# Binder edits against a nuclear transport factor 2 family protein

The target is a nuclear transport factor 2 family protein from the Bacteroidota/Chlorobiota group.

Target sequence: MWLLAGLLVALSAAGIRSADSSESFSDVREMNAVKDLVKQSYLHGAFNELNPDAMATGFHEDFAIFSAKGSELSRYEIADWVAGVRKRKADPEFDPEKNKWSYEFANVDVTEDAAQVKVQLSRDGKLIYTDYLSLLKFEDEGWRIVAKVYHRH

Starting minibinder: LIDENADLSDPEERKLALRELRAAARKIDRKLALRAKKGKPKDPEAEQQLAEQLRQAVEANDIEALMRLVKIYEEKFADPDSKNAAEHYH

Predicted starting complex, target first:
């Protein structure tokens, strides 16, 4: 039983390899949890569905998008973003079949209770955004997205 | 701000409304603090009082107070041109 558990963790001859410093089974579980959160709350929820309920499952209530405006740091609050999402959803010309984005996770990096995700979003076969999402694992709520910076191509 | 069609007697809709009102209140608190720091408050005493009332309402999760206080900010203190559209910040 214990040797099989050791094989699941590191697949090594010695117990030393079960403490692999680069990546463990717990790290893979956390990477997948972070990917799933971003997928459900951001990529499907915010981008494709324009759905504040879905966004609330993954975005911290103090989340902001940060931009450089000349030499100044600009903070775009989640309250303003959600209001804009609701306005777009209510637009009579909004068509969910025409509002489809594709995405690729370029990097998902997790250290304990902190993570960074790089995701690239495309529409009509063209790369439009490269996003960097920062996440923290909260004691009572789990992973939450707390910040975004990005480039528009 | 919040979904105008929200049914606040429904527990799940009430929870989402509270979250959105808390986020709005924290945004307002940050804006008022920035005005005070830069020496540009419209009414320093009234703005300080509003900020304290917002903090108390957030701590208490008081939806009715939050709705009232956010509305007061929007009507009396908000800059008319500060709202950004979602299409600028995807």
């Amino acid at each position: 039983m214990w040797l099989l558990a050791g094989l699941l963790v590191a697949l090594s001859a010695a117990g030393i390899r079960s403490a692999d410093s680069s990546e463990s089974f717990s790290d893979v579980r956390e990477m997948n949890a972070v990917k799933d959160l971003v997928k459900q709350s951001y990529l499907h929820g915010a981008f494709n569905e324009l759905n504040p309920d879905a966004m609330a499952t993954g975005f911290h209530e103090d989340f902001a998008i940060f931009s450089a405006k000349g030499s100044e740091l600009s903070r775009y609050e989640i309250a303003d973003w959600v209001a804009g999402v609701r306005k777009r959803k209510a637009d009579p010309e909004f068509d969910p079949e025409k509002n489809k984005w594709s995405y690729e996770f370029a990097n998902v990096d997790v250290t304990e209770d902190a993570a960074q995700v790089k995701v690239q979003l495309s529409r009509d076969g063209k790369l439009i955004y490269t996003d960097y999402l920062s996440l923290l694992k909260f004691e009572d709520e789990g992973w939450r997205i707390v910040a975004k910076v990005y480039h528009r191509h | 701000l919040i979904d105008e069609n929200a049914d606040l007697s429904d527990p799940e809709e009430r929870k989402l409304a509270l979250r959105e009102l808390r986020a709005a209140a924290r945004k307002i608190d940050r804006k008022l603090a920035l005005r005070a720091k830069k020496g540009k408050p419209k009414d320093p005493e009234a703005e300080q009082q509003l900020a304290e009332q917002l903090r108390q309402a957030v701590e208490a999760n008081d939806i009715e107070a939050l709705m009232r206080l956010v509305k007061i900010y929007e009507e009396k203190f908000a800059d008319p041109d500060s709202k950004n559209a979602a299409e600028h910040y995807h």

All structures and outcomes here are computed predictions, and none has been tested by experiment.

## Trial 1: L16R and N84W

Q: The starting design is the first reference. Its L16, in helix 1, rests against target D53, while N84, in helix 4, makes no lasting contact. What do L16R and N84W do?

A: The pair is predicted to be harmless but no help, and is not kept. R16 forms a salt bridge with target D53 but lies near the positive target R86, and W84 meets target K69 and S74. The binder moves and its D3 loses target R86, so gains and losses may cancel.

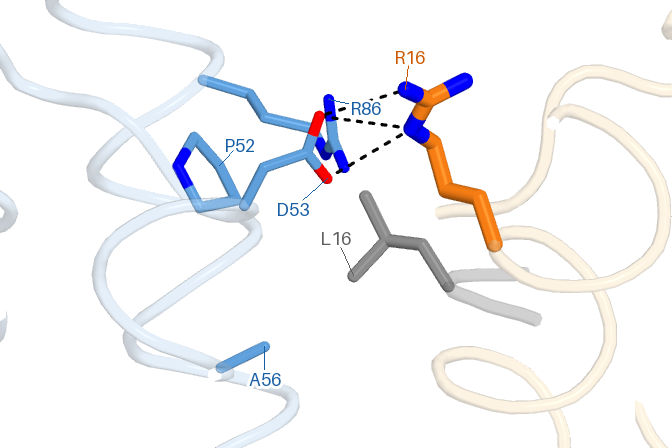
L16R near target D53, A56 and R86, with the old side chain gray, the new one orange and target residues blue. Dashes in these pictures mark polar contacts in a single prediction; the discussion ignores those that don't recur across predictions.

## Trial 2: E87K

Q: Binder E87, in helix 4, has no stable contact with the target. Does reversing its charge with E87K matter?

A: The design ranks about the same, and the reference stands. K87 hydrogen-bonds to target Y76 through its backbone, which suggests that the side-chain charge matters little.

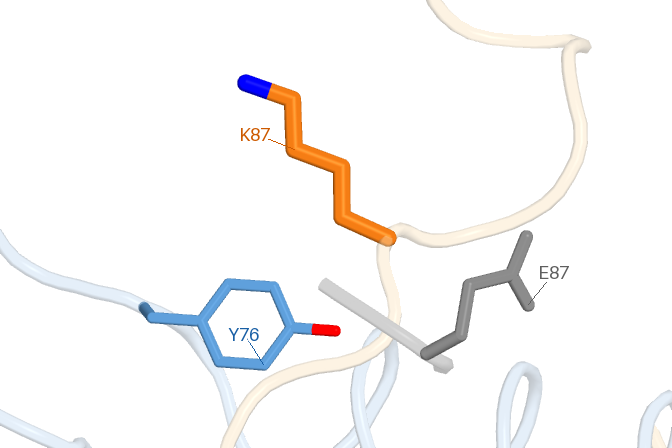
E87K near target Y76, with the old binder laid onto the new pose.

## Trial 3: K27A

Q: Binder K27, in helix 1, lies against target E77 and D80 and forms a salt bridge with D80. What follows from K27A?

A: This is a far better predicted binder and becomes the reference. A27 still touches target E77, and binder K31 now pairs with D80. A small side chain probably lets the helix settle more comfortably while a neighbor supplies the charge.

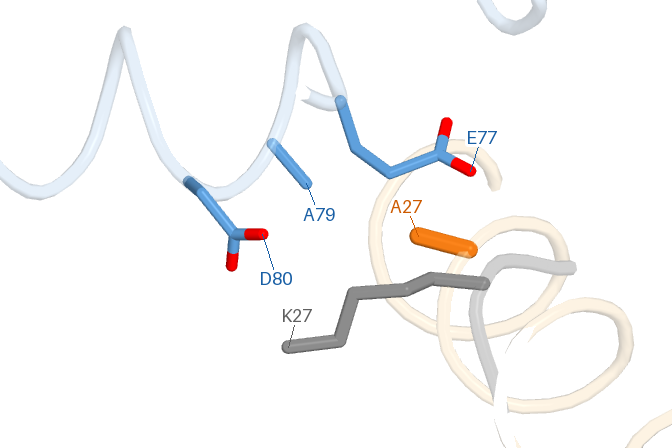
K27A with target E77, A79 and D80.

## Trial 4: I2V and E20L

Q: Binder I2, in the N-terminal loop, leans on target R86. E20, in helix 1, touches target A56 and pairs with R86, but sits near the negative D53. How do I2V and E20L fare?

A: The calculation favors them, and both enter the reference. V2 only grazes target R86, while L20 nestles against A56 and V82. Binder L1 gains target A79 and V82, plus a backbone hydrogen bond to R86. Added nonpolar contact and less charge repulsion plausibly outweigh the lost salt bridges to R86, though neither edit is tested alone.

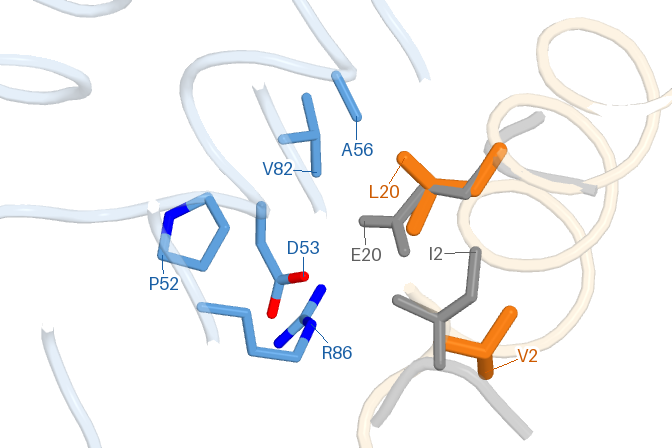
E20L and I2V with target D53, A56, V82 and R86.

## Trial 5: L16K and L20K

Q: In helix 1, binder L16 touches target D53, and L20 covers target A56 and V82. What happens with L16K and L20K?

A: The design ranks far worse and is dropped. The binder repositions, leaving K16 without a lasting partner and K20 just brushing target E61. Since position 16 accepted a positive residue in trial 1, the likelier cause is a charge where L20 met nonpolar surface.

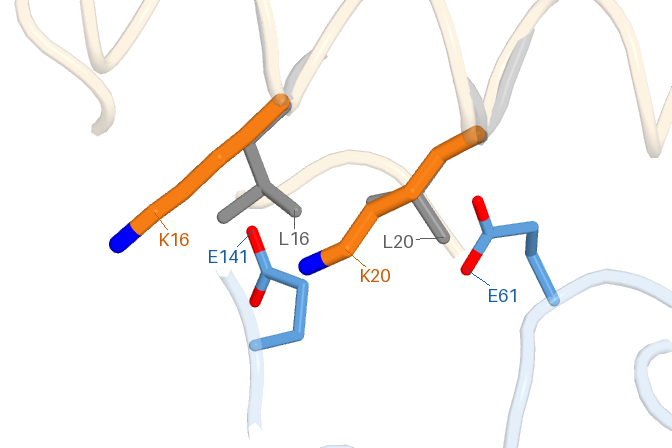
L20K and L16K with target E61 and E141, the old binder laid onto the new pose.

## Trial 6: L1I, R19A, A23G and K31R

Q: Binder L1 touches target A79, V82 and A83. In helix 1, R19 bonds to the backbone of target A56 and pairs with E141, A23 touches target E61, and K31 pairs with target D80. What do L1I, R19A, A23G and K31R do together?

A: They are predicted to be very damaging, and none is kept. I1 keeps target A79 and the backbone bond to R86, but loses V82 and A83. A19 and G23 hardly reach target E61, while R31 preserves the D80 bridge. Thinner contact at several sites probably adds up, but the blame cannot be divided.

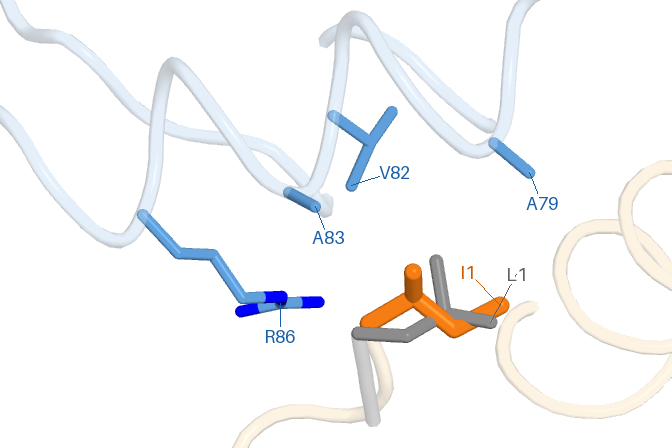
L1I with target A79, V82, A83 and R86.

## Trial 7: L16I, A25G, A60R and A86S

Q: Binder L16 touches target D53, while A25 in helix 1 and A60 in helix 2 have no regular partner. A86, in helix 4, skims target Y76, D80 and G84. How do L16I, A25G, A60R and A86S compare with the reference?

A: The result is a better predicted binder, and all four edits carry forward. I16 stays on target D53, G25 and R60 make no lasting contact, and S86 gains a backbone hydrogen bond to target Y76. These modest changes do not reveal which edit helps.

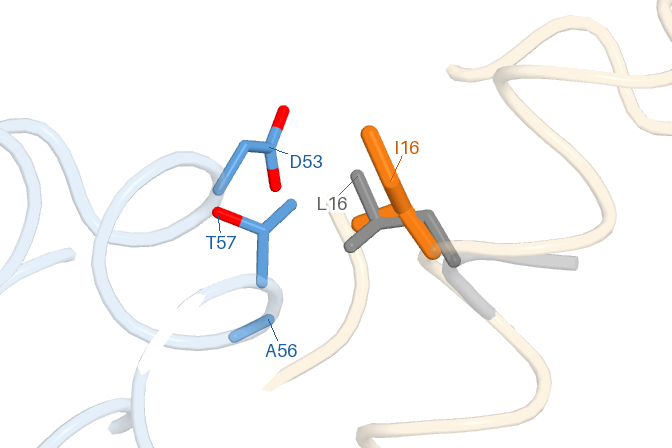
L16I with target D53, A56 and T57.

## Trial 8: L1Q

Q: Binder L1 lies on target A79, V82 and A83, and its backbone bonds to target R86. What is the effect of L1Q?

A: The calculation disfavors it, so leucine stays. Q1 makes only glancing contact with target A79, A83 and R86. A polar amide seems a poor match for this nonpolar helix face.

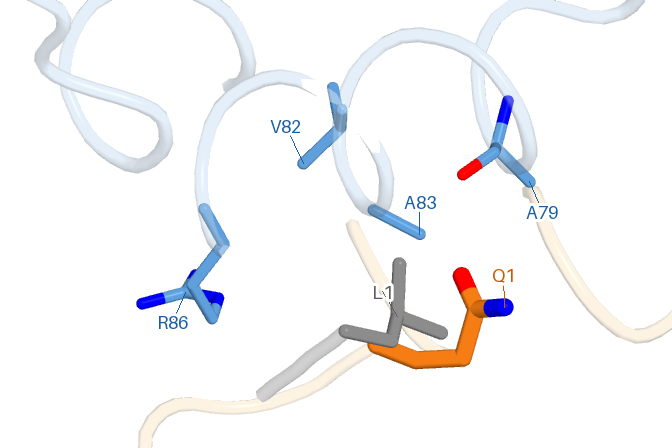
L1Q with target A79, V82, A83 and R86.

## Trial 9: S86A

Q: Binder S86 hydrogen-bonds to target Y76 through its backbone. What does the reversal S86A do?

A: It is predicted to be tolerated, with no gain, and the reference keeps serine. A86 has no persistent contact, and binder H90 loses target Y42 and F47, yet the ranking holds. Serine alone is therefore unlikely to explain trial 7.

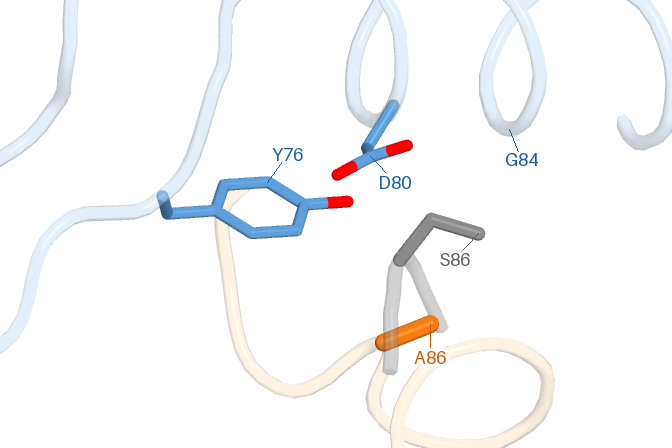
S86A with target Y76, D80 and G84.

## Trial 10: A24L and A85L

Q: Binder A24, in helix 1, just reaches target A79, and A85, in helix 4, just reaches target Y76. How does enlarging them with A24L and A85L work out?

A: The design ranks worse and is set aside. L24 now presses on target A79 and L85 on Y76, so the contacts do not explain the result. One or both leucines may be too bulky.

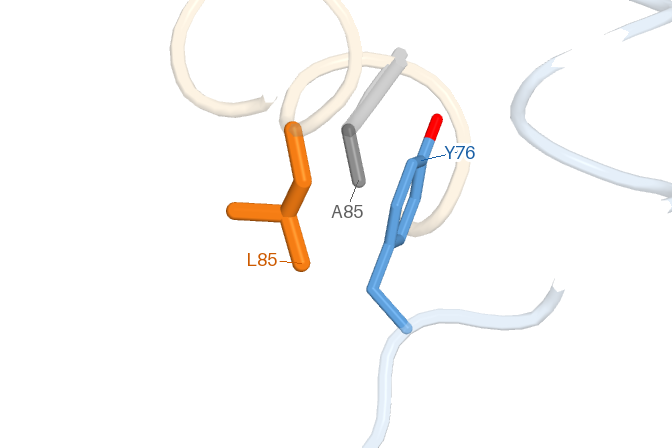
A85L beside target Y76.

## Trial 11: L20I and Y89E

Q: Binder L20 covers target A56 and V82, and Y89, in the C-terminal loop, lies against target I65 and Y76. What comes of L20I and Y89E?

A: This is a poorer predicted binder, and the reference is unchanged. I20 keeps both contacts, but E89 leaves target I65 and Y76 for a salt bridge with R123 and a backbone bond to R88. Losing the aromatic ring is a plausible cause, although binder L1 also slips off target V82 and A83.

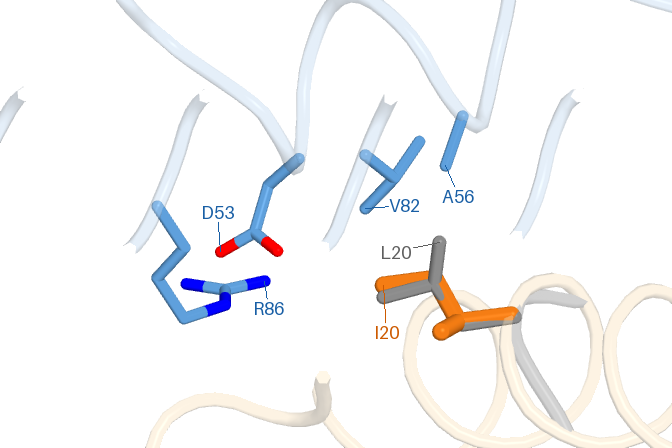
L20I with target D53, A56, V82 and R86.

## Trial 12: R22W

Q: Binder R22, in helix 1, lies along target E61 and forms a salt bridge with it. How does R22W fare?

A: The edit is predicted to be harmful and is not adopted. W22 still touches target E61 but cannot pair with its charge, and binder R26 loses E61 too. This acidic loop appears to need a positive partner more than a large surface.

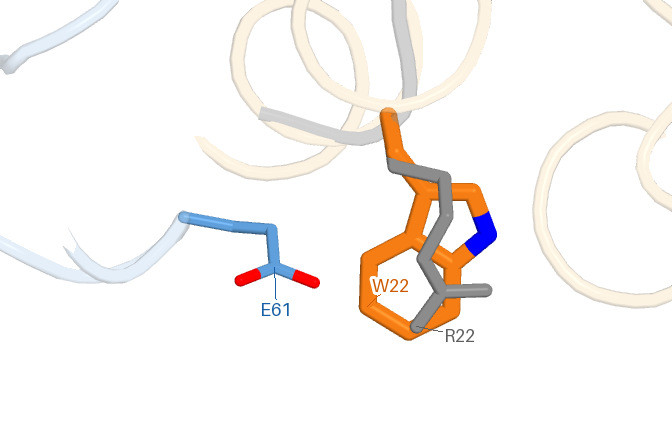
R22W beside target E61.

## Trial 13: E87D

Q: Binder E87 has no regular partner on the target. Does shortening it with E87D change anything?

A: The ranking is essentially unchanged, and E87 stays. D87 also makes no lasting contact. Together with trial 2, this suggests a permissive position.

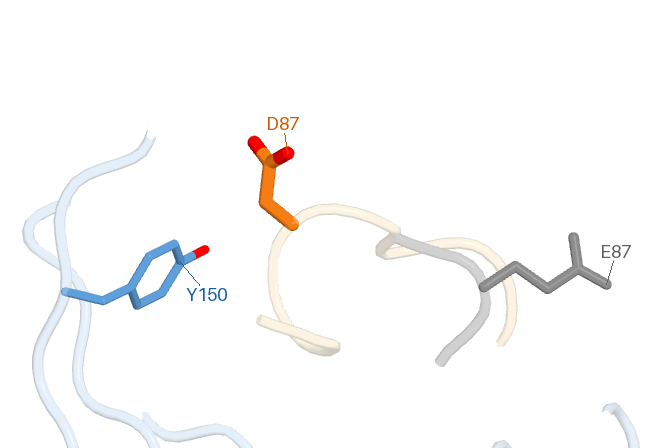
E87D near target Y150, with the old binder laid onto the new pose.

## Trial 14: V2L, L20K, A27R and R60A

Q: Binder V2 grazes target R86, L20 covers target A56 and V82, A27 touches target E77, and R60 has no stable contact. What do V2L, L20K, A27R and R60A do?

A: The calculation strongly disfavors the set, which is discarded. The binder cannot be placed reliably, so no new contacts can be read. L20K also featured in trial 5, and A27R restores a long positive side chain where trial 3 removed one. Both are suspects, but neither is isolated.

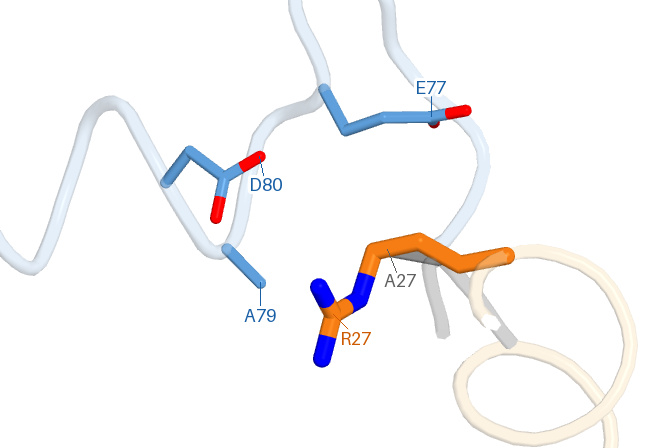
A27R with target E77, A79 and D80.

## Trial 15: R22Y and E87D

Q: Binder R22 pairs with target E61, while E87 has no lasting contact. What is the outcome of R22Y with E87D?

A: The design is a far poorer predicted binder and is not kept. Neither new residue holds a target contact, and binder L1 loses target V82, A83 and R86. Because E87D alone was neutral, R22Y is the likely cause, again removing the salt bridge to target E61.

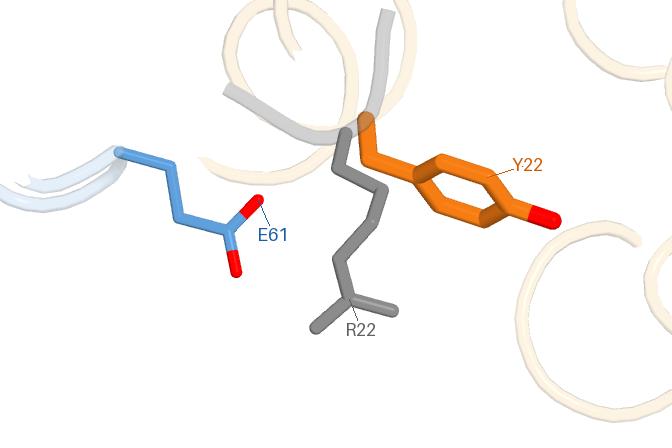
R22Y near target E61.

## Trial 16: I16V

Q: Binder I16 rests against target D53. What does trimming it with I16V do?

A: The edit is predicted to be harmless, though no improvement, so I16 remains. V16 still reaches target D53, suggesting that the exact size of this side chain is not critical.

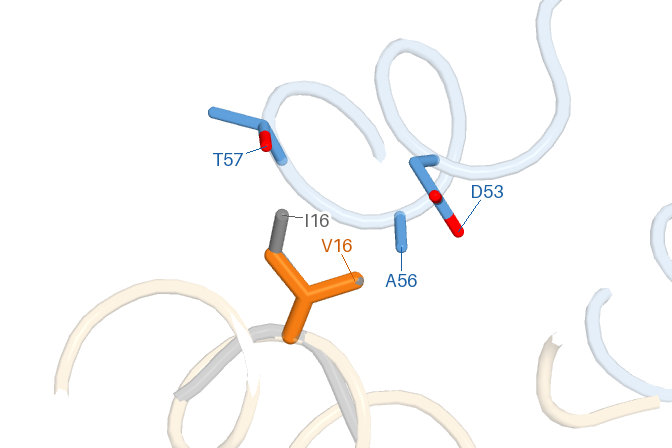
I16V with target D53, A56 and T57.

## Trial 17: D3F

Q: Binder D3, in the N-terminal loop, sits close to the like-charged target D53. How does D3F compare?

A: It ranks worse, and aspartate stays. F3 finds no stable partner, and binder L1 loses target A79, V82 and A83. The ring may rearrange the loop, costing more than is gained by removing the repulsion.

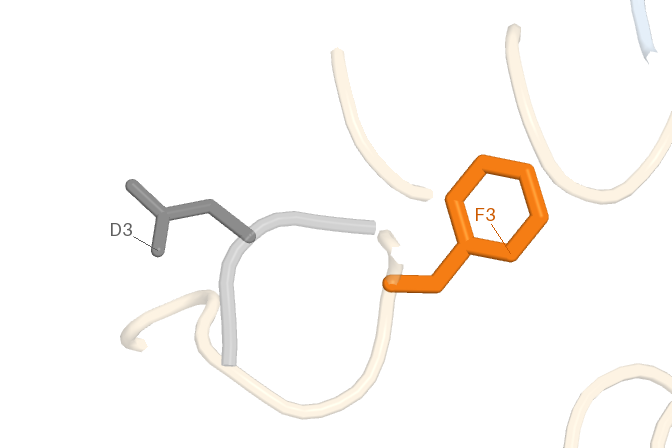
D3F, with no target residue close enough to be drawn.

## Trial 18: S86R

Q: Binder S86 contacts target Y76 through a backbone hydrogen bond. What does S86R bring?

A: It is predicted to be tolerated without benefit, and the reference stands. The new arginine keeps that bond, touches target D80 and A83, and forms a salt bridge with D80, while binder L1 loses A83. With alanine, serine and arginine ranking alike, this side chain seems to matter little.

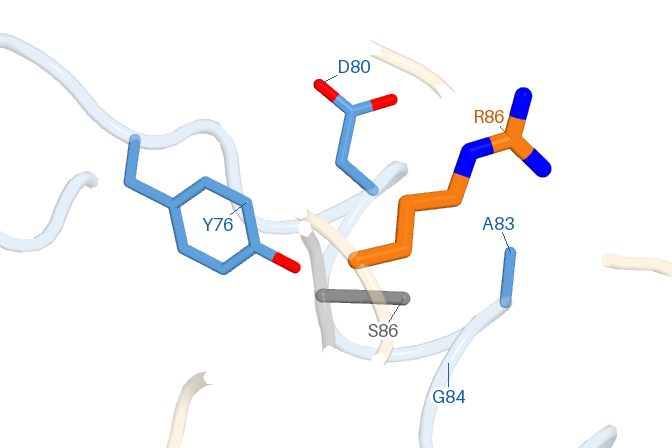
S86R with target Y76, D80, A83 and G84.

## The final design

The best design is the reference from trial 7, which carries I2V, L16I, E20L, A25G, K27A, A60R and A86S. It ranks far better than the start, and its interface is predicted with confidence.

Final sequence: LVDENADLSDPEERKIALRLLRAAGRAIDRKLALRAKKGKPKDPEAEQQLAEQLRQAVERNDIEALMRLVKIYEEKFADPDSKNASEHYH

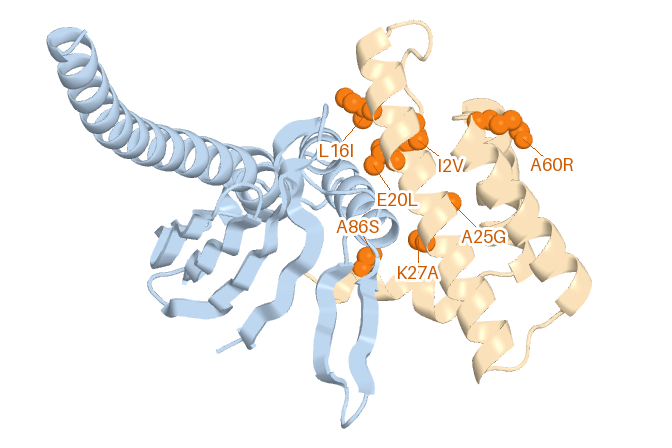
The whole final complex, with the target pale blue, the binder pale orange and the side chains that differ from the start as orange spheres.

## What this target wants from a binder

The predictions favor nonpolar side chains at binder positions 1 and 20, with leucines covering target A79, V82, A83 and A56. They favor a small residue at 27, beside target E77, and arginine at 22, paired with target E61. Binder R26, R30 and K31 add salt bridges to target E61, D62, E77 and D80, though none is edited alone.

At the C-terminus, binder Y89 lies on target I65 and Y76, where an aromatic ring appears useful. Binder H90 hydrogen-bonds to target Y42, D131 and K148 and touches F47, Y129 and Y150, but is never varied. Binder positions 16, 86 and 87 allow some variety.

The calculation disfavors glutamine at 1, phenylalanine at 3, aromatics at 22 and lysine at 27. Combined edits also suggest avoiding lysine at 20, glutamate at 89 and leucines at both 24 and 85. An extra contact or salt bridge does not by itself make a better predicted binder.